The target was the arabinose-binding domain of an alpha-L-arabinofuranosidase B from Actinomycetes.

Target sequence: MTRRPADGTPNFGIPVADGVTPYRLRSHNVADRYIRHWEFRGRIDANVTAPADSQFRIVTGLAGTGTVSLESTSNPGYYLRHKNYEIWVERNDGSTLYRNDASFFRPAGLADSTGVSFESFNFAGRYLRHDEQLLYVQVPSTATDRADATFHLE

Starting nanobody, numbered sequentially along the chain: DVQLVESGGGLVHPGGSLRLSCAASGRTSSISRMGWFRQAPGKDREFVAAISLSLGVPYYADSVQGRFTISRDNDKNSVYLQMNSLKPEDTAVYYCAARNAGRYGNTPESYDYWGRGTQVTVSS

Here is the predicted structure of the unmutated complex.
């Protein structure tokens, strides 16, 4: 389900759960880097030589309630999820905890309304963001924190 | 072990400029981010600015955004804070700090190494 930005910015038309189209998620403030997994850790990298590692399907959130989940194209049934505030790509174990950890609201990008951000379903106010090359969920407190949490679908 | 040495503090009139430097030495290969915190008398130590050593992404406290610029020189294991349009409320001891890989955030608790500090005084 596509969430309308609160401030009247254009609806990006980001499909909720088409489940088929792979997308890359480009970092807003490190523009040559994309969300990818490496040894199951979520991170941002340039020059991803195995393209499927940086491609994710956007599906209806495993927790439901107007959220999305991000399924790895290279590892079907594995989703980006937070664990101890870190982002990992792990197999869906069917538990309520996993489904909640892997679900995000998708507001307009915190630093750029043409992008997107991902707010944790179960850790309100924490957003998927890079800190250095690694991905976390964190409460943004500065303009740069908001940029770290802003991505562009490609 | 990592040692951090600050320099460049001093006394300056409001509206003036100063440039702080911090050189890191020792086992610096584990450091992912370097920056500056400050502490005014009677106040808690607060974040000022930091920069990613690998990505070059700068971070600024809202109170200094647009006035301060942080930069790095990885060959010298050094960071610099250009402080422009200084105000009396910028008066503080400025501490260089460094954060190991695997940490996150820009709070004093997330930084592992600290310099001794350099005084910046902005007074008419």

All structures and binding outcomes described here were computed rather than measured.

The first variant carried Arg33→Ala in the binder's CDR1, where the arginine formed salt bridges with the target's Asp131 and Glu132. Per the model, the change probably lowered affinity, and the starting design remained the reference. The variant could not be placed reliably on the target. Alanine has neither charge nor reach, so the loss of both salt bridges was the likely cause.

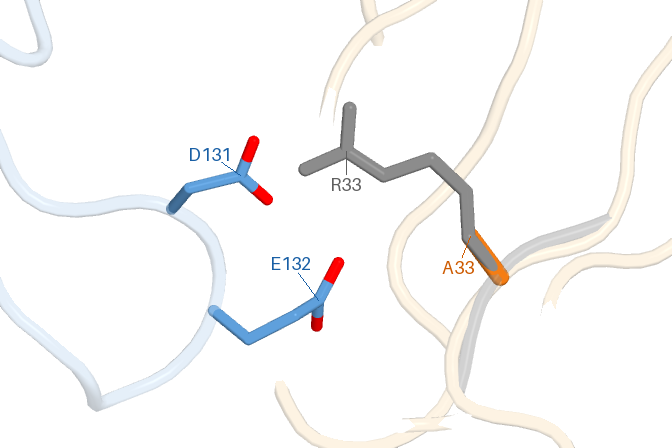
Arg33→Ala, superposed on the reference pose near target Asp131 and Glu132, with the old side chain in gray, the new one in orange and target residues in blue. Each close-up shows one of several predicted models, with close polar atoms joined by dashes; a bond that most other predictions lack is treated as absent in the text.

In Leu55→Gly/Gly102→Pro, two loops changed together. Leu55 of CDR2 had rested against the target's Arg33, Glu132 and Gln133, while Gly102 of CDR3 only grazed target Tyr136. Predicted binding suffered, and the pair was discarded. No dependable pose emerged. Glycine removes a packing side chain and proline restricts the backbone, so either could have been responsible.

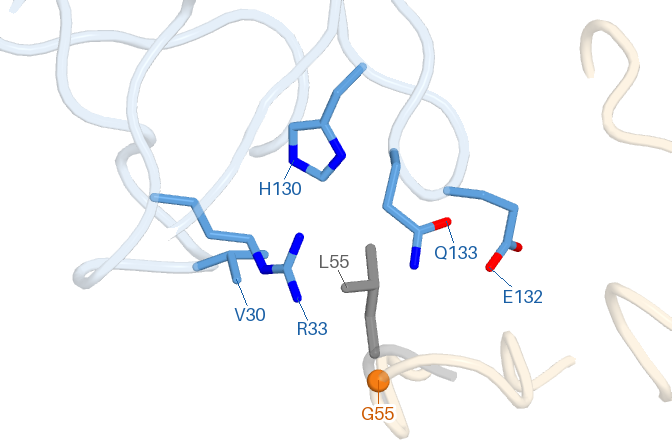
Leu55→Gly, superposed on the reference pose, with target Val30, Arg33, His130, Glu132 and Gln133.

Tyr59→Trp altered a CDR2 residue that lay against the target's Thr144 and Asp148 and hydrogen-bonded to the latter. Carrying tryptophan, the binder was predicted to bind worse than the reference, which was retained. Its position on the target became uncertain, perhaps because the larger ring did not fit beside these helical residues.

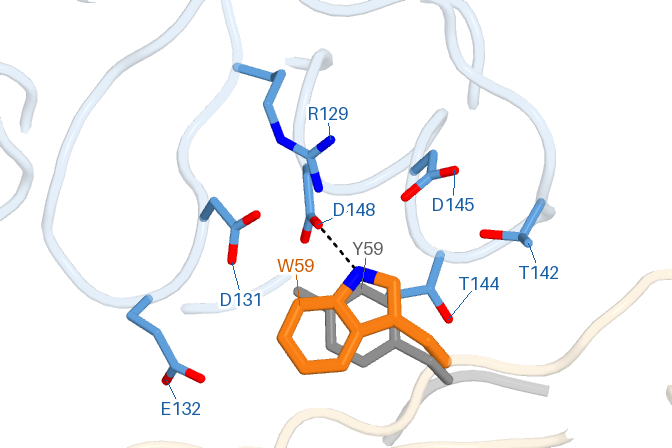
Tyr59→Trp, with surrounding target residues including Thr144, Asp145 and Asp148.

Asn100→Asp placed a negative charge at a CDR3 position that had no consistent contact with the target. Next to the reference, this variant was computed to bind far better, and it became the new reference. The aspartate made no lasting contact either, although the binder's Leu55 now also packed against target Val30. The contacts did not explain so large a gain, which may have come from an effect on the conformation of CDR3.

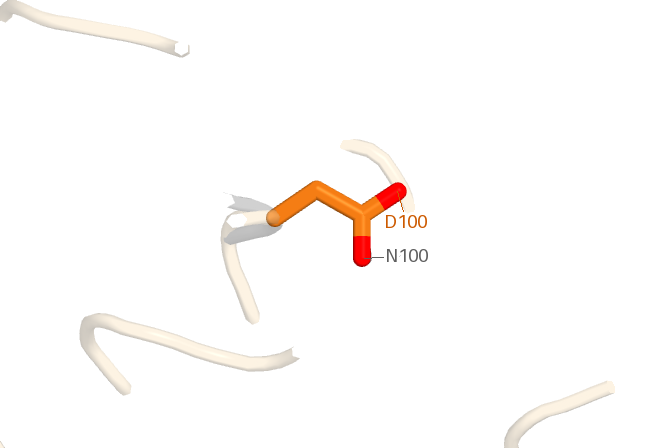
Asn100→Asp, with no target residue near enough to be drawn.

Arg33→Ser put a small polar side chain in place of the binder arginine that paired with target Asp131 and Glu132. With serine in place, the binder fell far short of the reference in the prediction, and the arginine was kept. The model found no convincing arrangement of the complex. A short, neutral hydroxyl group presumably could not replace a long cation that engaged two carboxylates.

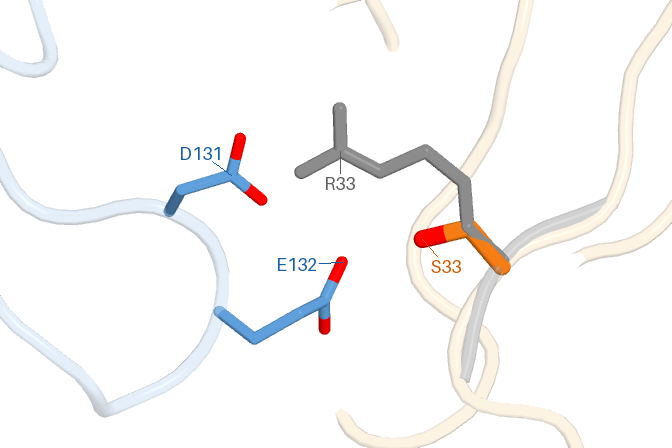
Arg33→Ser, superposed on the reference pose beside target Asp131 and Glu132.

Tyr59→Ser removed the CDR2 ring that contacted target Thr144 and Asp148, along with the hydroxyl bonded to Asp148. According to the model, affinity was probably little altered, and the reference kept its tyrosine. Serine still touched Thr144 but lost Asp148. The binder's Leu55 also left target Val30, and its Pro58 lost a backbone hydrogen bond to Thr144. In exchange, binder Tyr60 formed a backbone hydrogen bond to Thr144, and binder Asp62 bonded to the backbone of target Ala143. These gains may have offset the losses, suggesting that position 59 could accommodate a smaller residue more readily than a larger one.

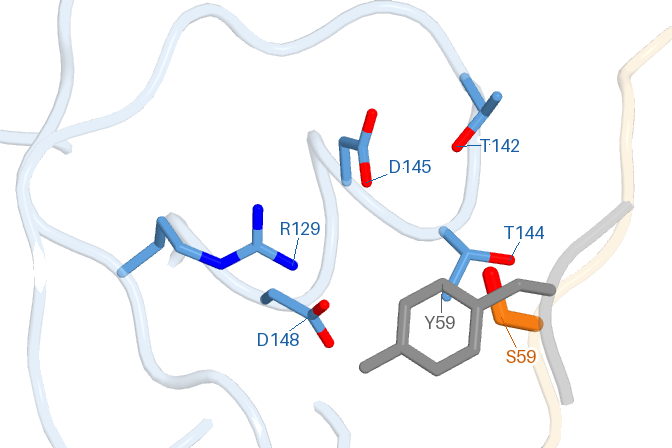
Tyr59→Ser, with target Arg129, Thr142, Thr144, Asp145 and Asp148.

The next change, Tyr104→Asp, concerned a CDR3 ring that lay against the target's Asp131 and Tyr136. Here predicted binding suffered severely, and the change was dropped. The variant had no well-defined pose. It had given up a broad aromatic surface and probably brought a carboxylate close to Asp131, so lost packing and repulsion may both have contributed.

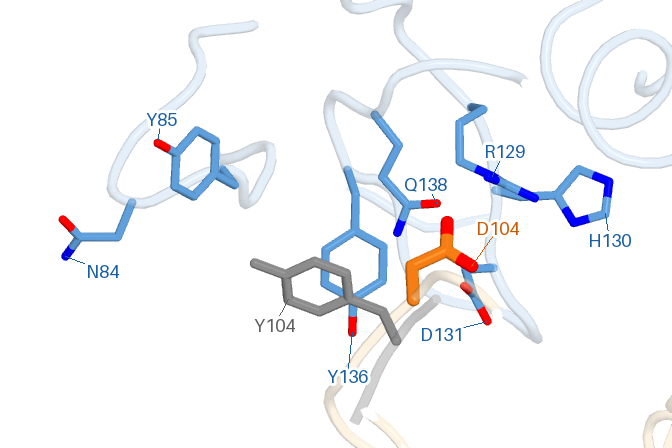
Tyr104→Asp, superposed on the reference pose, with target residues including Asp131, Tyr136 and Gln138.

Leu55→Tyr introduced an aromatic ring where the CDR2 leucine nestled among the target's Val30, Arg33, Glu132 and Gln133. The binder carrying it was expected to bind far worse than the reference, so leucine stayed. No trustworthy pose was obtained. Tyrosine is longer and more rigid than leucine, and may have been unable to settle among these loop residues.

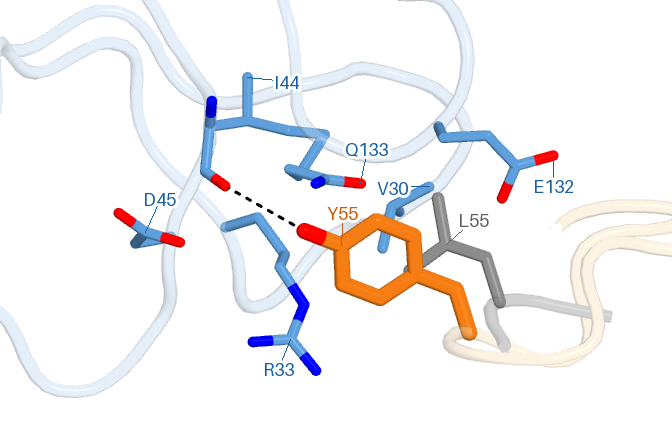
Leu55→Tyr, with target Val30, Arg33, Ile44, Asp45, Glu132 and Gln133.

Leu55→His tested a smaller, more polar ring against the same four target residues. Compared with the reference, this variant was modelled as binding far worse, and it was set aside. Its placement was again unresolved. Although three of those target residues are polar or charged, their side chains also contain nonpolar carbon, which leucine probably covered better than a flat imidazole could.

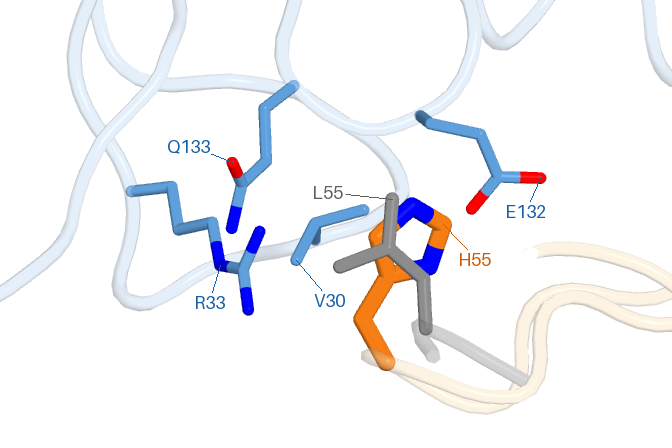
Leu55→His, with target Val30, Arg33, Glu132 and Gln133.

Pro58→Thr changed a CDR2 residue whose backbone was hydrogen-bonded to target Thr144. With threonine in place, the binder outperformed the reference in predicted binding and replaced it. The same backbone bond persisted and no contact was added, leaving the gain unexplained. Release from the proline ring may have let this segment adopt a more favorable geometry.

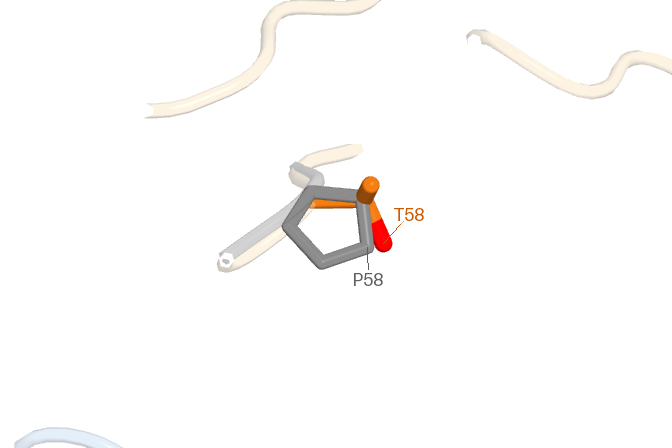
Pro58→Thr, for which no target residue lies close enough to be shown.

Gly102→Arg added a long, positively charged side chain to CDR3, where glycine had only brushed target Tyr136. The model indicated that this probably raised affinity, and the variant became the reference. The arginine had no persistent partner on the target, so any benefit seemed indirect, perhaps through the shape or charge of the loop. The position evidently did not require glycine, although the effect of proline alone remained unknown.

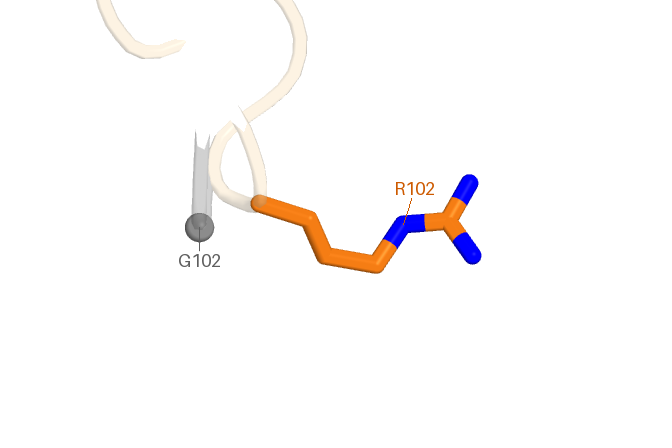
Gly102→Arg, with no target residue within drawing range.

Leu55→Thr shortened the binder side chain that packed against target Val30, Arg33, Glu132 and Gln133, and gave it a hydroxyl group. Computed binding deteriorated sharply, and the reference was unchanged. The complex could not be modelled with confidence. Since a smaller residue had now fared as poorly as the two rings, the site appeared to favor leucine's particular combination of reach, shape and nonpolar character.

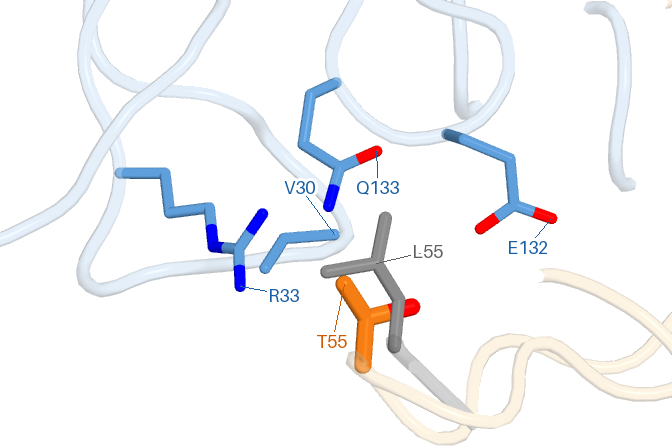
Leu55→Thr, among target Val30, Arg33, Glu132 and Gln133.

Arg33→Ile exchanged the CDR1 partner of target Asp131 and Glu132 for a branched hydrocarbon. Carrying isoleucine, the binder was predicted to bind much more weakly than the reference, and the change was not kept. No reliable binding mode was found. Nonpolar bulk would offer the two carboxylates nothing in return for the lost charge.

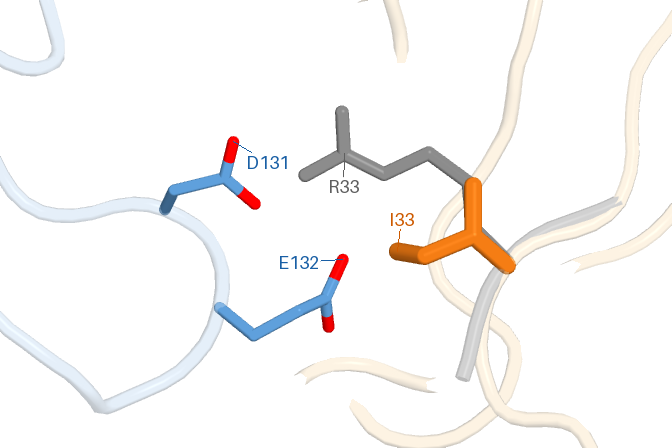
Arg33→Ile, superposed on the reference pose next to target Asp131 and Glu132.

Arg33→Tyr replaced the same two salt bridges with a large side chain able to donate a hydrogen bond. Beside the reference, this variant bound far worse in the model, and arginine was again retained. The pose was once more uncertain. All four replacements were neutral and all were unfavorable, whatever their size or polarity, which pointed to positive charge as the likely requirement.

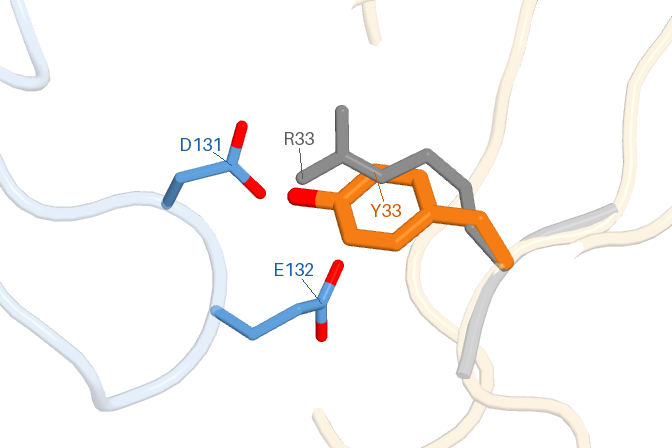
Arg33→Tyr, superposed on the reference pose alongside target Asp131 and Glu132.

Val57→Ile/Asn106→Asp combined a change in CDR2 with one in CDR3. The binder's Val57 lightly touched the target's Asn29, Val30, Thr144 and Asp148, whereas its Asn106 had no regular contact. With both changes in place, the binder was predicted to outperform the reference, and both were kept. Ile57 preserved the light contacts and added one with target His130. Asp106 sat near target Asp145, and the binder's Arg33 now lay near target Arg129, two like-charge pairings that would ordinarily be unfavorable. Isoleucine may have filled its space better, but the contacts gave no clear explanation, and neither change could be credited alone.

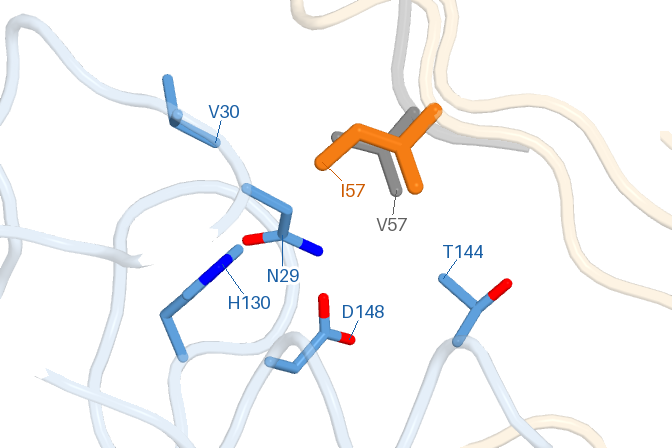
Val57→Ile, with target Asn29, Val30, His130, Thr144 and Asp148.

The best design overall thus carried Val57→Ile/Pro58→Thr/Asn100→Asp/Gly102→Arg/Asn106→Asp. It was predicted to bind far better than the starting nanobody, with a confidently modelled interface.

Final sequence: DVQLVESGGGLVHPGGSLRLSCAASGRTSSISRMGWFRQAPGKDREFVAAISLSLGITYYADSVQGRFTISRDNDKNSVYLQMNSLKPEDTAVYYCAARDARRYGDTPESYDYWGRGTQVTVSS

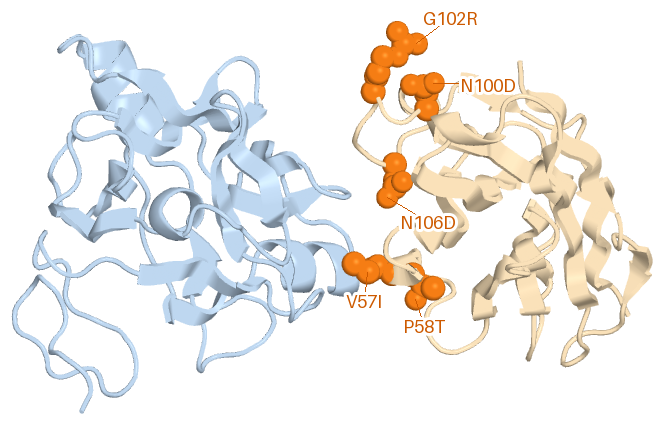
The final complex, with the target in pale blue, the binder in pale orange and the side chains that differ from the start as orange spheres.

Taken together, the predictions favored a binder organized around the target's Asp131 and Glu132. Binder Arg33 and Arg99 formed salt bridges with both, Ser52 and Ser54 hydrogen-bonded to Glu132, Ser32 packed against it, and the backbone of Gly105 bonded to Asp131. Of these binder residues only Arg33 was varied, and neutral side chains there were consistently disfavored. The model also preferred leucine at binder position 55, against target Val30, Arg33 and Glu132, over rings or a short polar residue. At position 104 it favored tyrosine, lying on target Asp131 and Tyr136, over aspartate. Position 59, facing target Thr144 and Asp148, accepted tyrosine or serine but not tryptophan. The predicted gains came from preserving this core while adjusting residues with little side-chain contact: Asp100, Thr58, Arg102 and the Ile57/Asp106 pair.